Substitutions at the interface of an antibody Fv and a CAP domain

How does an antibody hold a surface where aromatic rings lie among charged side chains, amides and exposed backbone? Covering a ring releases water, but covering a polar group takes away partners that may need replacing. That was the problem posed by our target, a CAP domain-containing protein from Rhodobacterales. All structures and effects on binding here were computed, and none was tested experimentally.

The target sequence was: MAASSIPNGLRFTVDPRAQGQASASLAGEVNEMRRQQGLPLLRSLGELDRIAAARAADMARNGYFSHYDARGETVIKRVRESGLSSCRTSENIAFGQDTPLQTAIEWMRSPGHRKAMLDSKVDYIGTARAVAQGRAYWVAVFSRLC

The starting Fv was: VH: QVQLQQSGPGLVKPSGTLSLTCAVSGASIADGGYWSWVRQSPGRGLEWIGGIFATGFAHYSPSLKSRVTMSVDQPKNQFSLHLTSVTAADTAVYYCARGGPNLDYWGQGTLVTVSS VL: DIQLTQSPSSLSVSVGDRVTITCRASQAIGSNLAWYQQKPGKAPKLLLYAASSLASGVPSRFSGSGSGTDFTLTISSLQPEDFATYYCQHSEDLIFFGGGTKVEIK

A model of the two together, with the target as the first chain:
């Protein structure tokens, strides 16, 4: 394949091949913060991991950073479409951290992100990471199944 | 290499509409990405105006949201900025750029002067 | 809105000097901070992202540090091509830039 046949879309901000990977270690770091606050630990759920992975990959592929995707939709709609019986859903996103620990610490320092991590009314978590040209996107999806 | 080439008039009358277009080469807007406009003036420095996806969904700066629209022309591989009801405060150098969290590629800049 | 305040607004320095520029966010933004260099008549150029990661092709004399609210750009030994204006930028809640720091010859 000639180099000129692949546009610069494989560079840092746009990588159409970026893939998300579930991050059990990020889920573990979130649960450690919850344990330190006396909260119940969240249970990992494979479908939430897949949703988080798709969110991370979408941001990496399209080079944006927002709870709203190209359709103007949030993770709430993705969870609803998945068929999970969720009655409460929220999302934390992060960009640029090297490790799950750094990500969780920085979320704890941000009031909105901390509120989501320490929500006493959710019981499941999905977590993921995607990388585009060395820039990491992190996603945690929090849900209550009812 | 991604290149962004701007076009549009450099002089706009007060209360008129500022319109600029950014032509993209080296990448296809249809493949995705997030395409932004930024402006720069001595009094306000760099100011992000908004960003748009290939789908036409856009985010806009809260301070400009009521006067700004952006659009994408996928067949022409271009995206555009429209700012209505302009005043002298809208005089600035306007840049198109690619990226979301960081703006990696920038157009050459267009000075737009709002003057009667 | 999360405001970014840069200081100083300008510096008069000599080639070879160590240059330090600061950027403070009004609320915590984690490590979601970038630095740009702009020379007169040119578009800004990305220098650093994620507070401390060098963009492609950027010389190692540039470095960044910080997280949360306080960030620093350092040029370890200023070169003639480094006279420019430097901007910080975050994308934590939409995109906002700092007011800039002009680095000029003494």
């Amino acid at each position: 394949m000639a180099a000129s046949s692949i546009p610069n879309g494989l560079r840092f901000t746009v990588d159409p091949r970026a893939q998300g990977q579930a991050s059990a270690s990020l889920a573990g770091e979130v649960n450690e913060m919850r344990r330190q606050q006396g909260l119940p630990l969240l249970r990992s759920l494979g479908e939430l991991d897949r949703i988080a992975a798709a969110r991370a990959a979408d941001m990496a592929r399209n080079g944006y950073f927002s709870h709203y995707d190209a359709r103007g939709e949030t993770v709430i709609k993705r969870v609803r479409e998945s068929g999970l019986s969720s009655c409460r859903t929220s999302e934390n996103i992060a960009f640029g951290q090297d490790t799950p620990l750094q990500t969780a610490i920085e979320w704890m320092r941000s009031p909105g992100h901390r509120k989501a991590m320490l929500d006493s009314k959710v019981d499941y978590i999905g977590t993921a990471r995607a990388v585009a040209q060395g820039r990491a996107y992190w996603v945690a999806v929090f849900s209550r199944l009812c | 290499q991604v290149q962004l080439q701007q076009s549009g008039p450099g002089l706009v009358k007060p209360s008129g509409t500022l319109s600029l277009t950014c032509a993209v080469s080296g990448a296809s807007i249809a493949d995705g990405g997030y395409w932004s406009w930024v402006r720069q003036s001595p009094g306000r420095g760099l100011e992000w105006i908004g960003g748009i996806f290939a789908t036409g969904f856009a985010h806009y700066s809260p301070s400009l949201k009521s006067r700004v629209t952006m659009s994408v022309d996928q067949p022409k591989n271009q995206f555009s900025l429209h700012l209505t009801s302009v005043t002298a405060a809208d005089t600035a150098v306007y840049y198109c750029a690619r990226g979301g969290p960081n703006l990696d590629y920038w157009g050459q800049g267009t000075l737009v002067t709002v003057s009667s | 809105d999360i405001q970014l305040t840069q200081s100083p607004s300008s510096l008069s320095v000599s080639v070879g000097d160590r240059v330090t520029i600061t950027c403070r966010a009004s609320q915590a933004i984690g490590s979601n901070l970038a630095w740009y260099q702009q020379k007169p008549g040119k578009a800004p150029k990305l220098l650093l992202y994620a507070a401390s990661s060098l963009a492609s092709g950027v010389p190692s004399r540039f470095s960044g540090s910080g997280s949360g609210t306080d960030f620093t750009l350092t040029i370890s030994s200023l070169q003639p091509e480094d006279f420019a204006t430097y901007y910080c930028q975050h994308s934590e809640d939409l995109i906002f830039f700092g007011g800039g720091t002009k680095v000029e010859i003494k």

I will mark antibody residues HC or LC, for heavy or light chain, and residues without that mark belong to the target. Numbering runs sequentially along each chain and follows no antibody convention. Each mutant was made from, and compared with, the best design so far, the incumbent.

We begin with LC G30K, whose predicted affinity fell far below the incumbent's. The glycine, in CDR-L1, had only grazed target E106, and with lysine the complex could not be placed reliably. A nearby glutamate might seem to invite a positive charge, but perhaps the loop needed glycine's small size or backbone freedom.

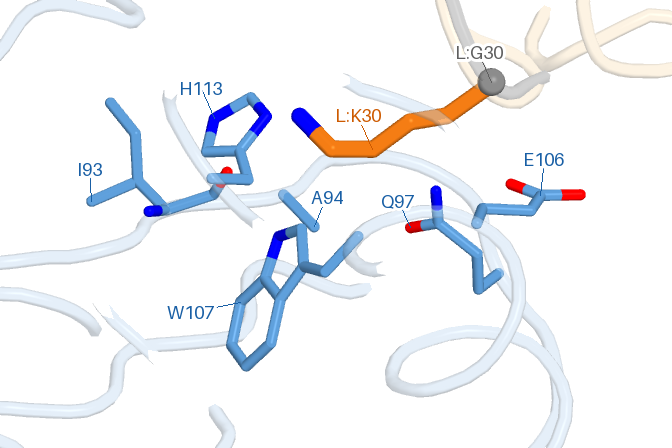
LC G30K laid onto the earlier pose near target Q97, E106 and W107, with the old side chain gray, the new one orange and target residues blue. These views use one predicted model apiece and draw its polar contacts as dashes; the text goes by what most predictions agree on, which may be fewer bonds.

The HC F53I mutant was predicted to bind far less avidly than the incumbent. This CDR-H2 phenylalanine had rested against target Y64, D69 and A70, and isoleucine left no dependable binding geometry. Both residues are hydrophobic, so the ring's reach and flat face probably mattered.

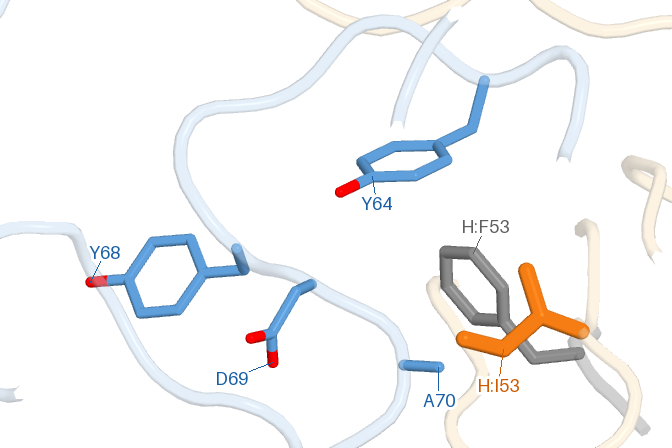
HC F53I laid onto the earlier pose beside target Y64, Y68, D69 and A70.

Once HC D104R was made, the modelled interaction was severely undermined. The aspartate, in CDR-H3, had formed a salt bridge with target R135. Reversing its charge would set two arginines near each other, which may be why no convincing complex emerged.

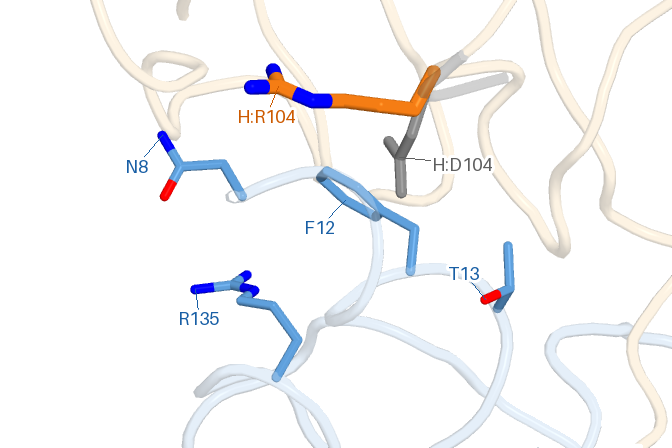
HC D104R with target N8, F12, T13 and R135.

With HC G26M, predicted affinity showed no real departure from the incumbent, which stayed in place. Neither glycine nor methionine at this CDR-H1 position kept contact with the target, so the added hydrophobic surface apparently had nothing to cover.

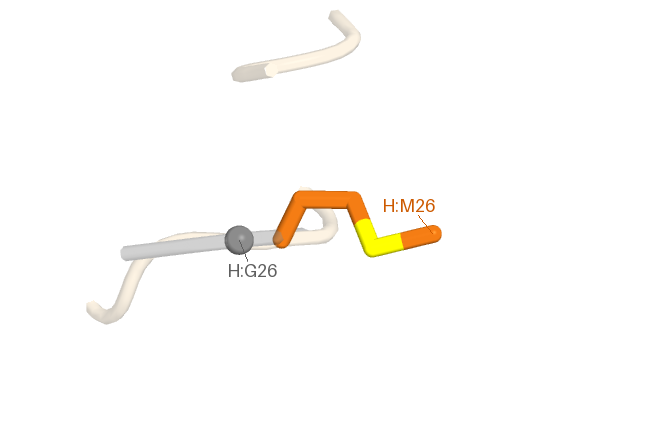
HC G26M, with no target residue near enough to draw.

The HC D104N mutant was expected to bind much less tightly than the incumbent. Asparagine keeps roughly the shape of aspartate but lacks the charge that had paired with target R135, and the binding geometry became uncertain. That suggested the carboxylate itself mattered in the starting design.

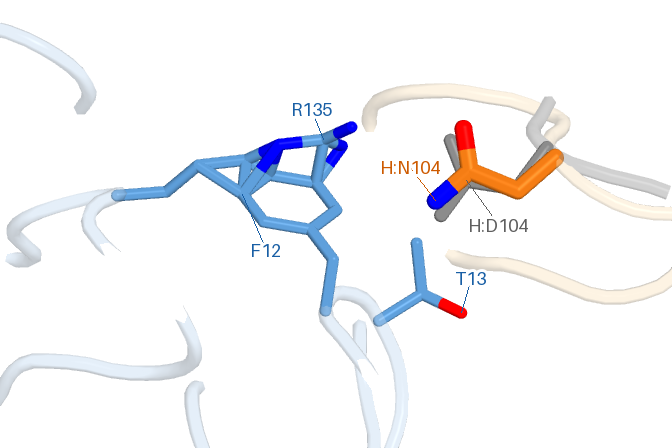
HC D104N laid onto the earlier pose near target F12, T13 and R135.

Making HC Y105D + LC S31D greatly weakened the predicted interaction. The CDR-H3 tyrosine had no lasting target contact, while the CDR-L1 serine had hydrogen-bonded to target Q102 and E106. The mutant gave no trustworthy pose. An aspartate beside E106 could have been repelled, though losing the tyrosine might also have disturbed the antibody itself.

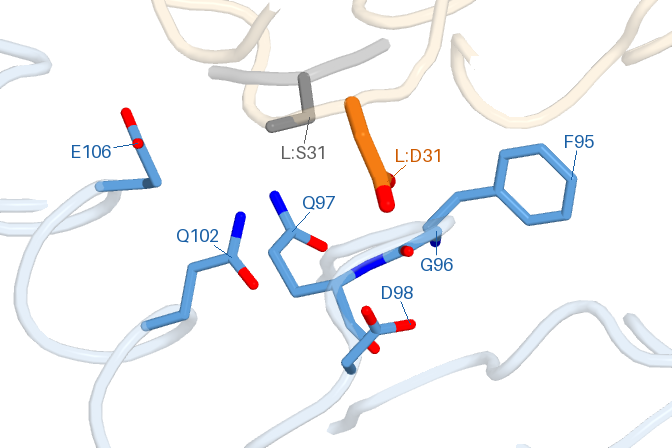
LC S31D with target G96, Q97, D98, Q102 and E106.

For HC N102Q, the affinity prediction was an improvement, and this mutant became the incumbent. The CDR-H3 asparagine had lain against target F95 and R135, hydrogen-bonding to the latter. Glutamine, one methylene longer, kept only the F95 contact, and a backbone hydrogen bond between HC G100 and target G63 also disappeared. These losses did not explain the gain.

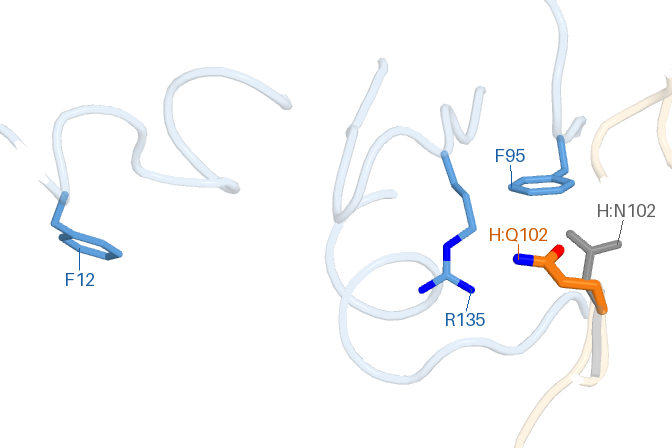
HC N102Q with target F12, F95 and R135.

The LC S31V mutant was predicted to bind more avidly than the incumbent and was carried forward. Serine's hydrogen bonds to target Q102 and E106 gave way to valine's packing against G96 and Q97, while LC A28 came to rest on target S110. Surface hydrogen bonds compete with water, so covering this loop with a nonpolar group may have been worth more.

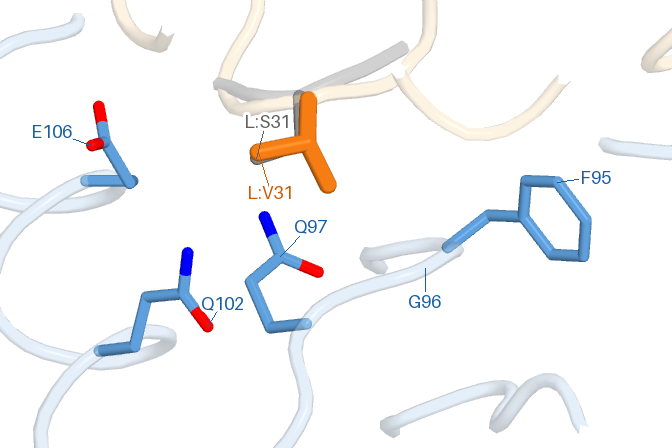
LC S31V with target F95, G96, Q97, Q102 and E106.

With LC E92F in place, the computed interaction was badly undermined. The CDR-L3 glutamate had only brushed target F65 and H113. Phenylalanine settled against H113, but LC A28 lost its contact with target S110. Accommodating the ring may have cost more in the neighbouring loop than it earned locally.

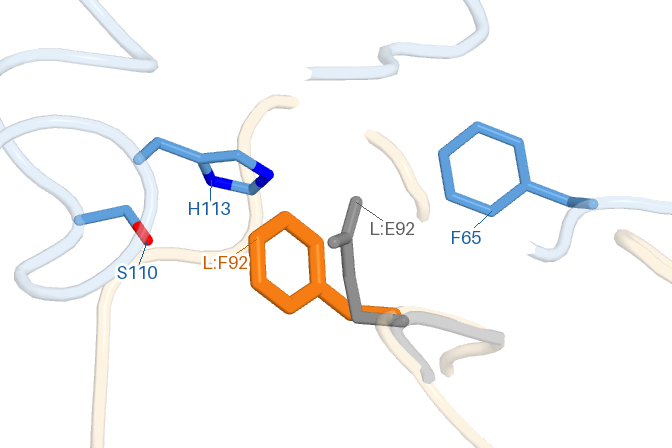
LC E92F with target F65, S110 and H113.

LC S91A brought a rise in predicted affinity and joined the incumbent. Both serine and alanine at this CDR-L3 position made only glancing contact with target F65. The new packing appeared nearby, with LC N32 against target F95 and LC E92 against F65. Removing the hydroxyl plausibly let those neighbours settle onto the rings.

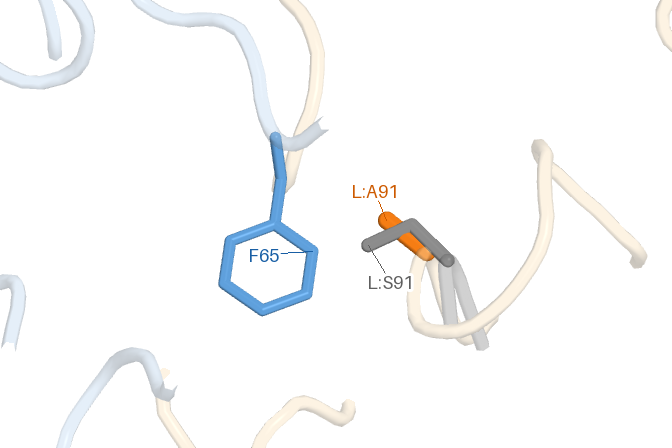
LC S91A beside target F65.

The HC D104V + LC N32Q mutant was expected to bind far less avidly than the incumbent. By then HC D104 no longer held a steady target contact, and valine there reached G9 and F12. In CDR-L1, the longer amide lay against target F65 instead of F95. LC E92 gained contacts with I93 and H113, and LC D93 a backbone hydrogen bond with F65, but HC Y34 lost its backbone bond to N62. The new contacts apparently did not repay the losses, though neither substitution could be blamed alone.

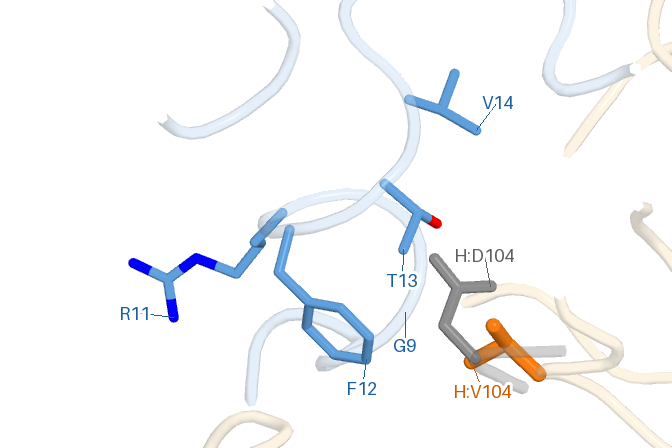
HC D104V with target G9, R11, F12, T13 and V14.

Once HC G33F was introduced, the modelled interaction deteriorated sharply. This CDR-H1 glycine had hydrogen-bonded through its backbone to target N62, and phenylalanine left the complex poorly defined. Such a close backbone approach probably offered no room for a ring.

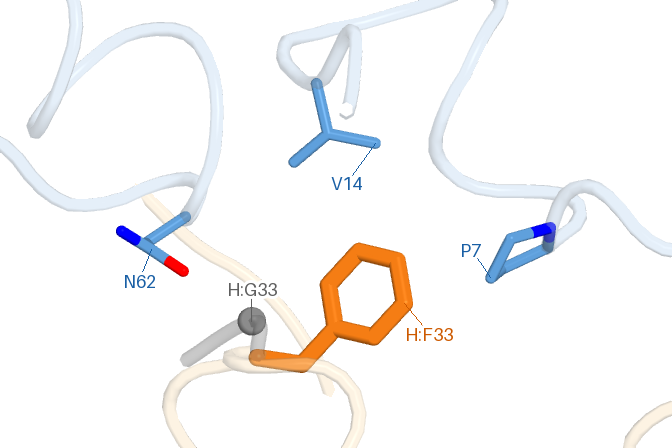
HC G33F with target P7, V14 and N62.

For HC D104Y + LC A50D, the estimate was a steep decline in affinity from the incumbent. Tyrosine reached target R11, where aspartate had no steady partner. In CDR-L2, alanine's packing against target R135 became a salt bridge, and HC Q102 also hydrogen-bonded to that arginine. However, HC P101 lost target Y137 and LC E92 lost F65. Polar gains may have been a poor exchange for packing against rings, but the two substitutions' effects could not be separated.

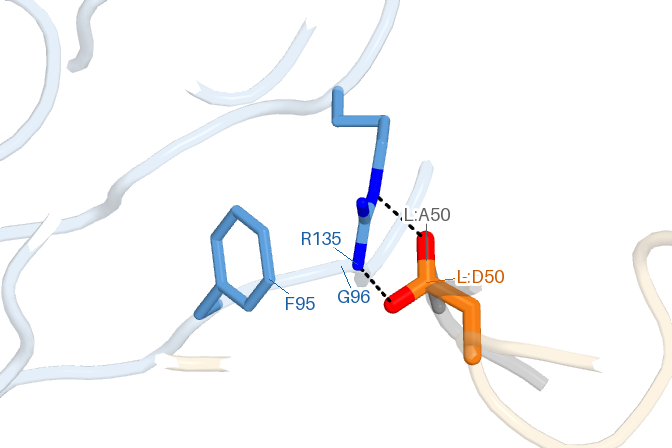
LC A50D with target F95, G96 and R135.

The LC S52K + LC S56Y mutant was predicted to bind about as well as the incumbent and was not kept. Of these CDR-L2 serines, the first had skimmed target R135 and the second had no stable contact. Lysine formed a salt bridge with target D98, tyrosine packed and hydrogen-bonded with R11, and the pose shifted. The cost of desolvating and ordering those side chains may have cancelled their benefit.

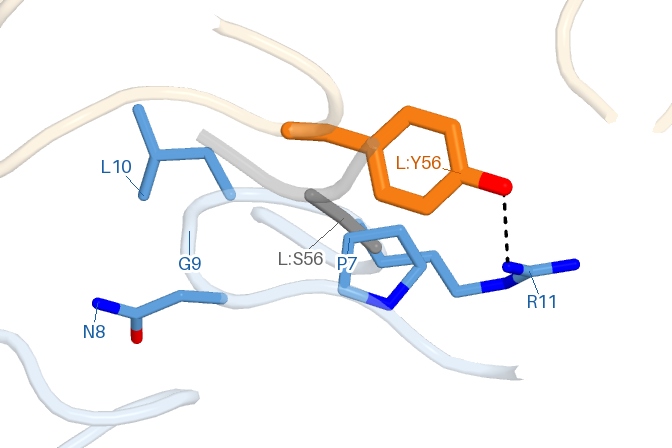
LC S56Y with target P7, N8, G9, L10 and R11.

Making HC H59Q + LC V31F strengthened the predicted interaction, and both substitutions entered the incumbent. In CDR-H2, histidine had only grazed target S66 and Y68, whereas glutamine hydrogen-bonded to S66. Phenylalanine kept valine's contacts with target G96 and Q97 and extended over Q102 and E106, while LC A50 gained packing against F95. The flexible amide, the broader ring or both could have supplied the gain.

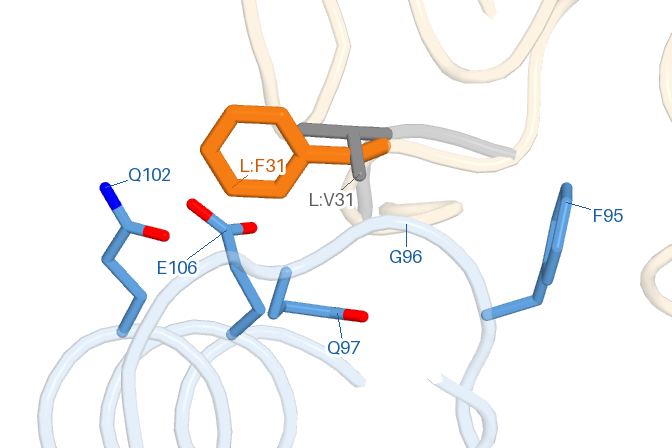
LC V31F with target F95, G96, Q97, Q102 and E106.

With LC N32D + LC S52G, predicted affinity dropped far below the incumbent's. Asparagine had rested on target F95, but aspartate lay against F65, and LC A50 also lost F95. Glycine gave up serine's faint contact with R135. LC E92 gained hydrogen bonds to target H67 and H113 and packing against I93, without rescuing the mutant. A charge may have been unwelcome beside F95, or glycine may have loosened CDR-L2.

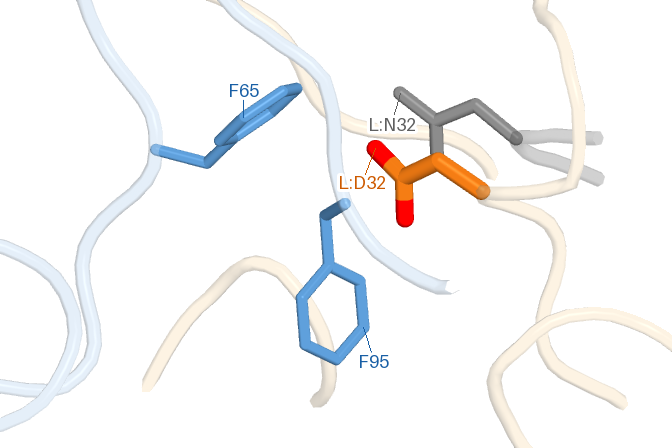
LC N32D with target F65 and F95.

The best design overall therefore carried HC H59Q + HC N102Q + LC S31F + LC S91A. It was predicted to bind far better than the starting Fv, and its interface was modelled with confidence.

Its sequence was: VH: QVQLQQSGPGLVKPSGTLSLTCAVSGASIADGGYWSWVRQSPGRGLEWIGGIFATGFAQYSPSLKSRVTMSVDQPKNQFSLHLTSVTAADTAVYYCARGGPQLDYWGQGTLVTVSS VL: DIQLTQSPSSLSVSVGDRVTITCRASQAIGFNLAWYQQKPGKAPKLLLYAASSLASGVPSRFSGSGSGTDFTLTISSLQPEDFATYYCQHAEDLIFFGGGTKVEIK

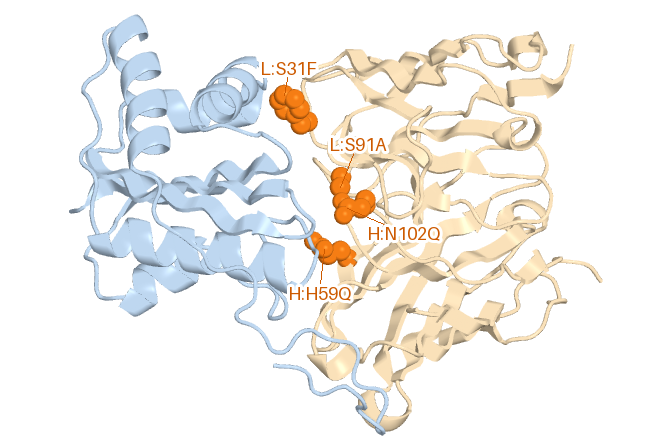
The whole final complex, with the target pale blue, the binder pale orange and side chains that differ from the start as orange spheres.

So what did this target want? The predictions favored close packing over its aromatic residues and adjoining loops. In the final model, HC P101 lay against target Y64, F65, F95 and Y137, while the rings of HC Y34, HC F53 and HC F57 covered parts of the stretch from Y64 to G72. Of these, only HC F53 was varied, and isoleucine could not stand in for it. LC N32 and LC A50 shared target F95. At LC 31, a nonpolar side chain was preferred over the G96 and Q97 loop, with valine helping on its own and phenylalanine as part of a pair.

Around that core, the predictions favored alanine at LC 91 and glutamine at HC 102, which in the final model hydrogen-bonded to target Q133. Other neutral polar residues supplied further hydrogen bonds, including HC T55 to the backbone of target A70, HC Q59 to S66, LC S53 to R135 and LC S67 to E106.

They also favored keeping aspartate at HC 104 and asparagine at LC 32. Every mutant that replaced either fared far worse, although LC N32 was changed only in pairs, as was HC D104 after its salt bridge had faded. The things to avoid were large side chains in place of LC G30 or HC G33, a phenylalanine at LC 92 and, more tentatively, new aspartates near target F95 and E106. Above all, the predictions did not reward a new salt bridge or hydrogen bond when existing packing against the target's rings was lost along with it.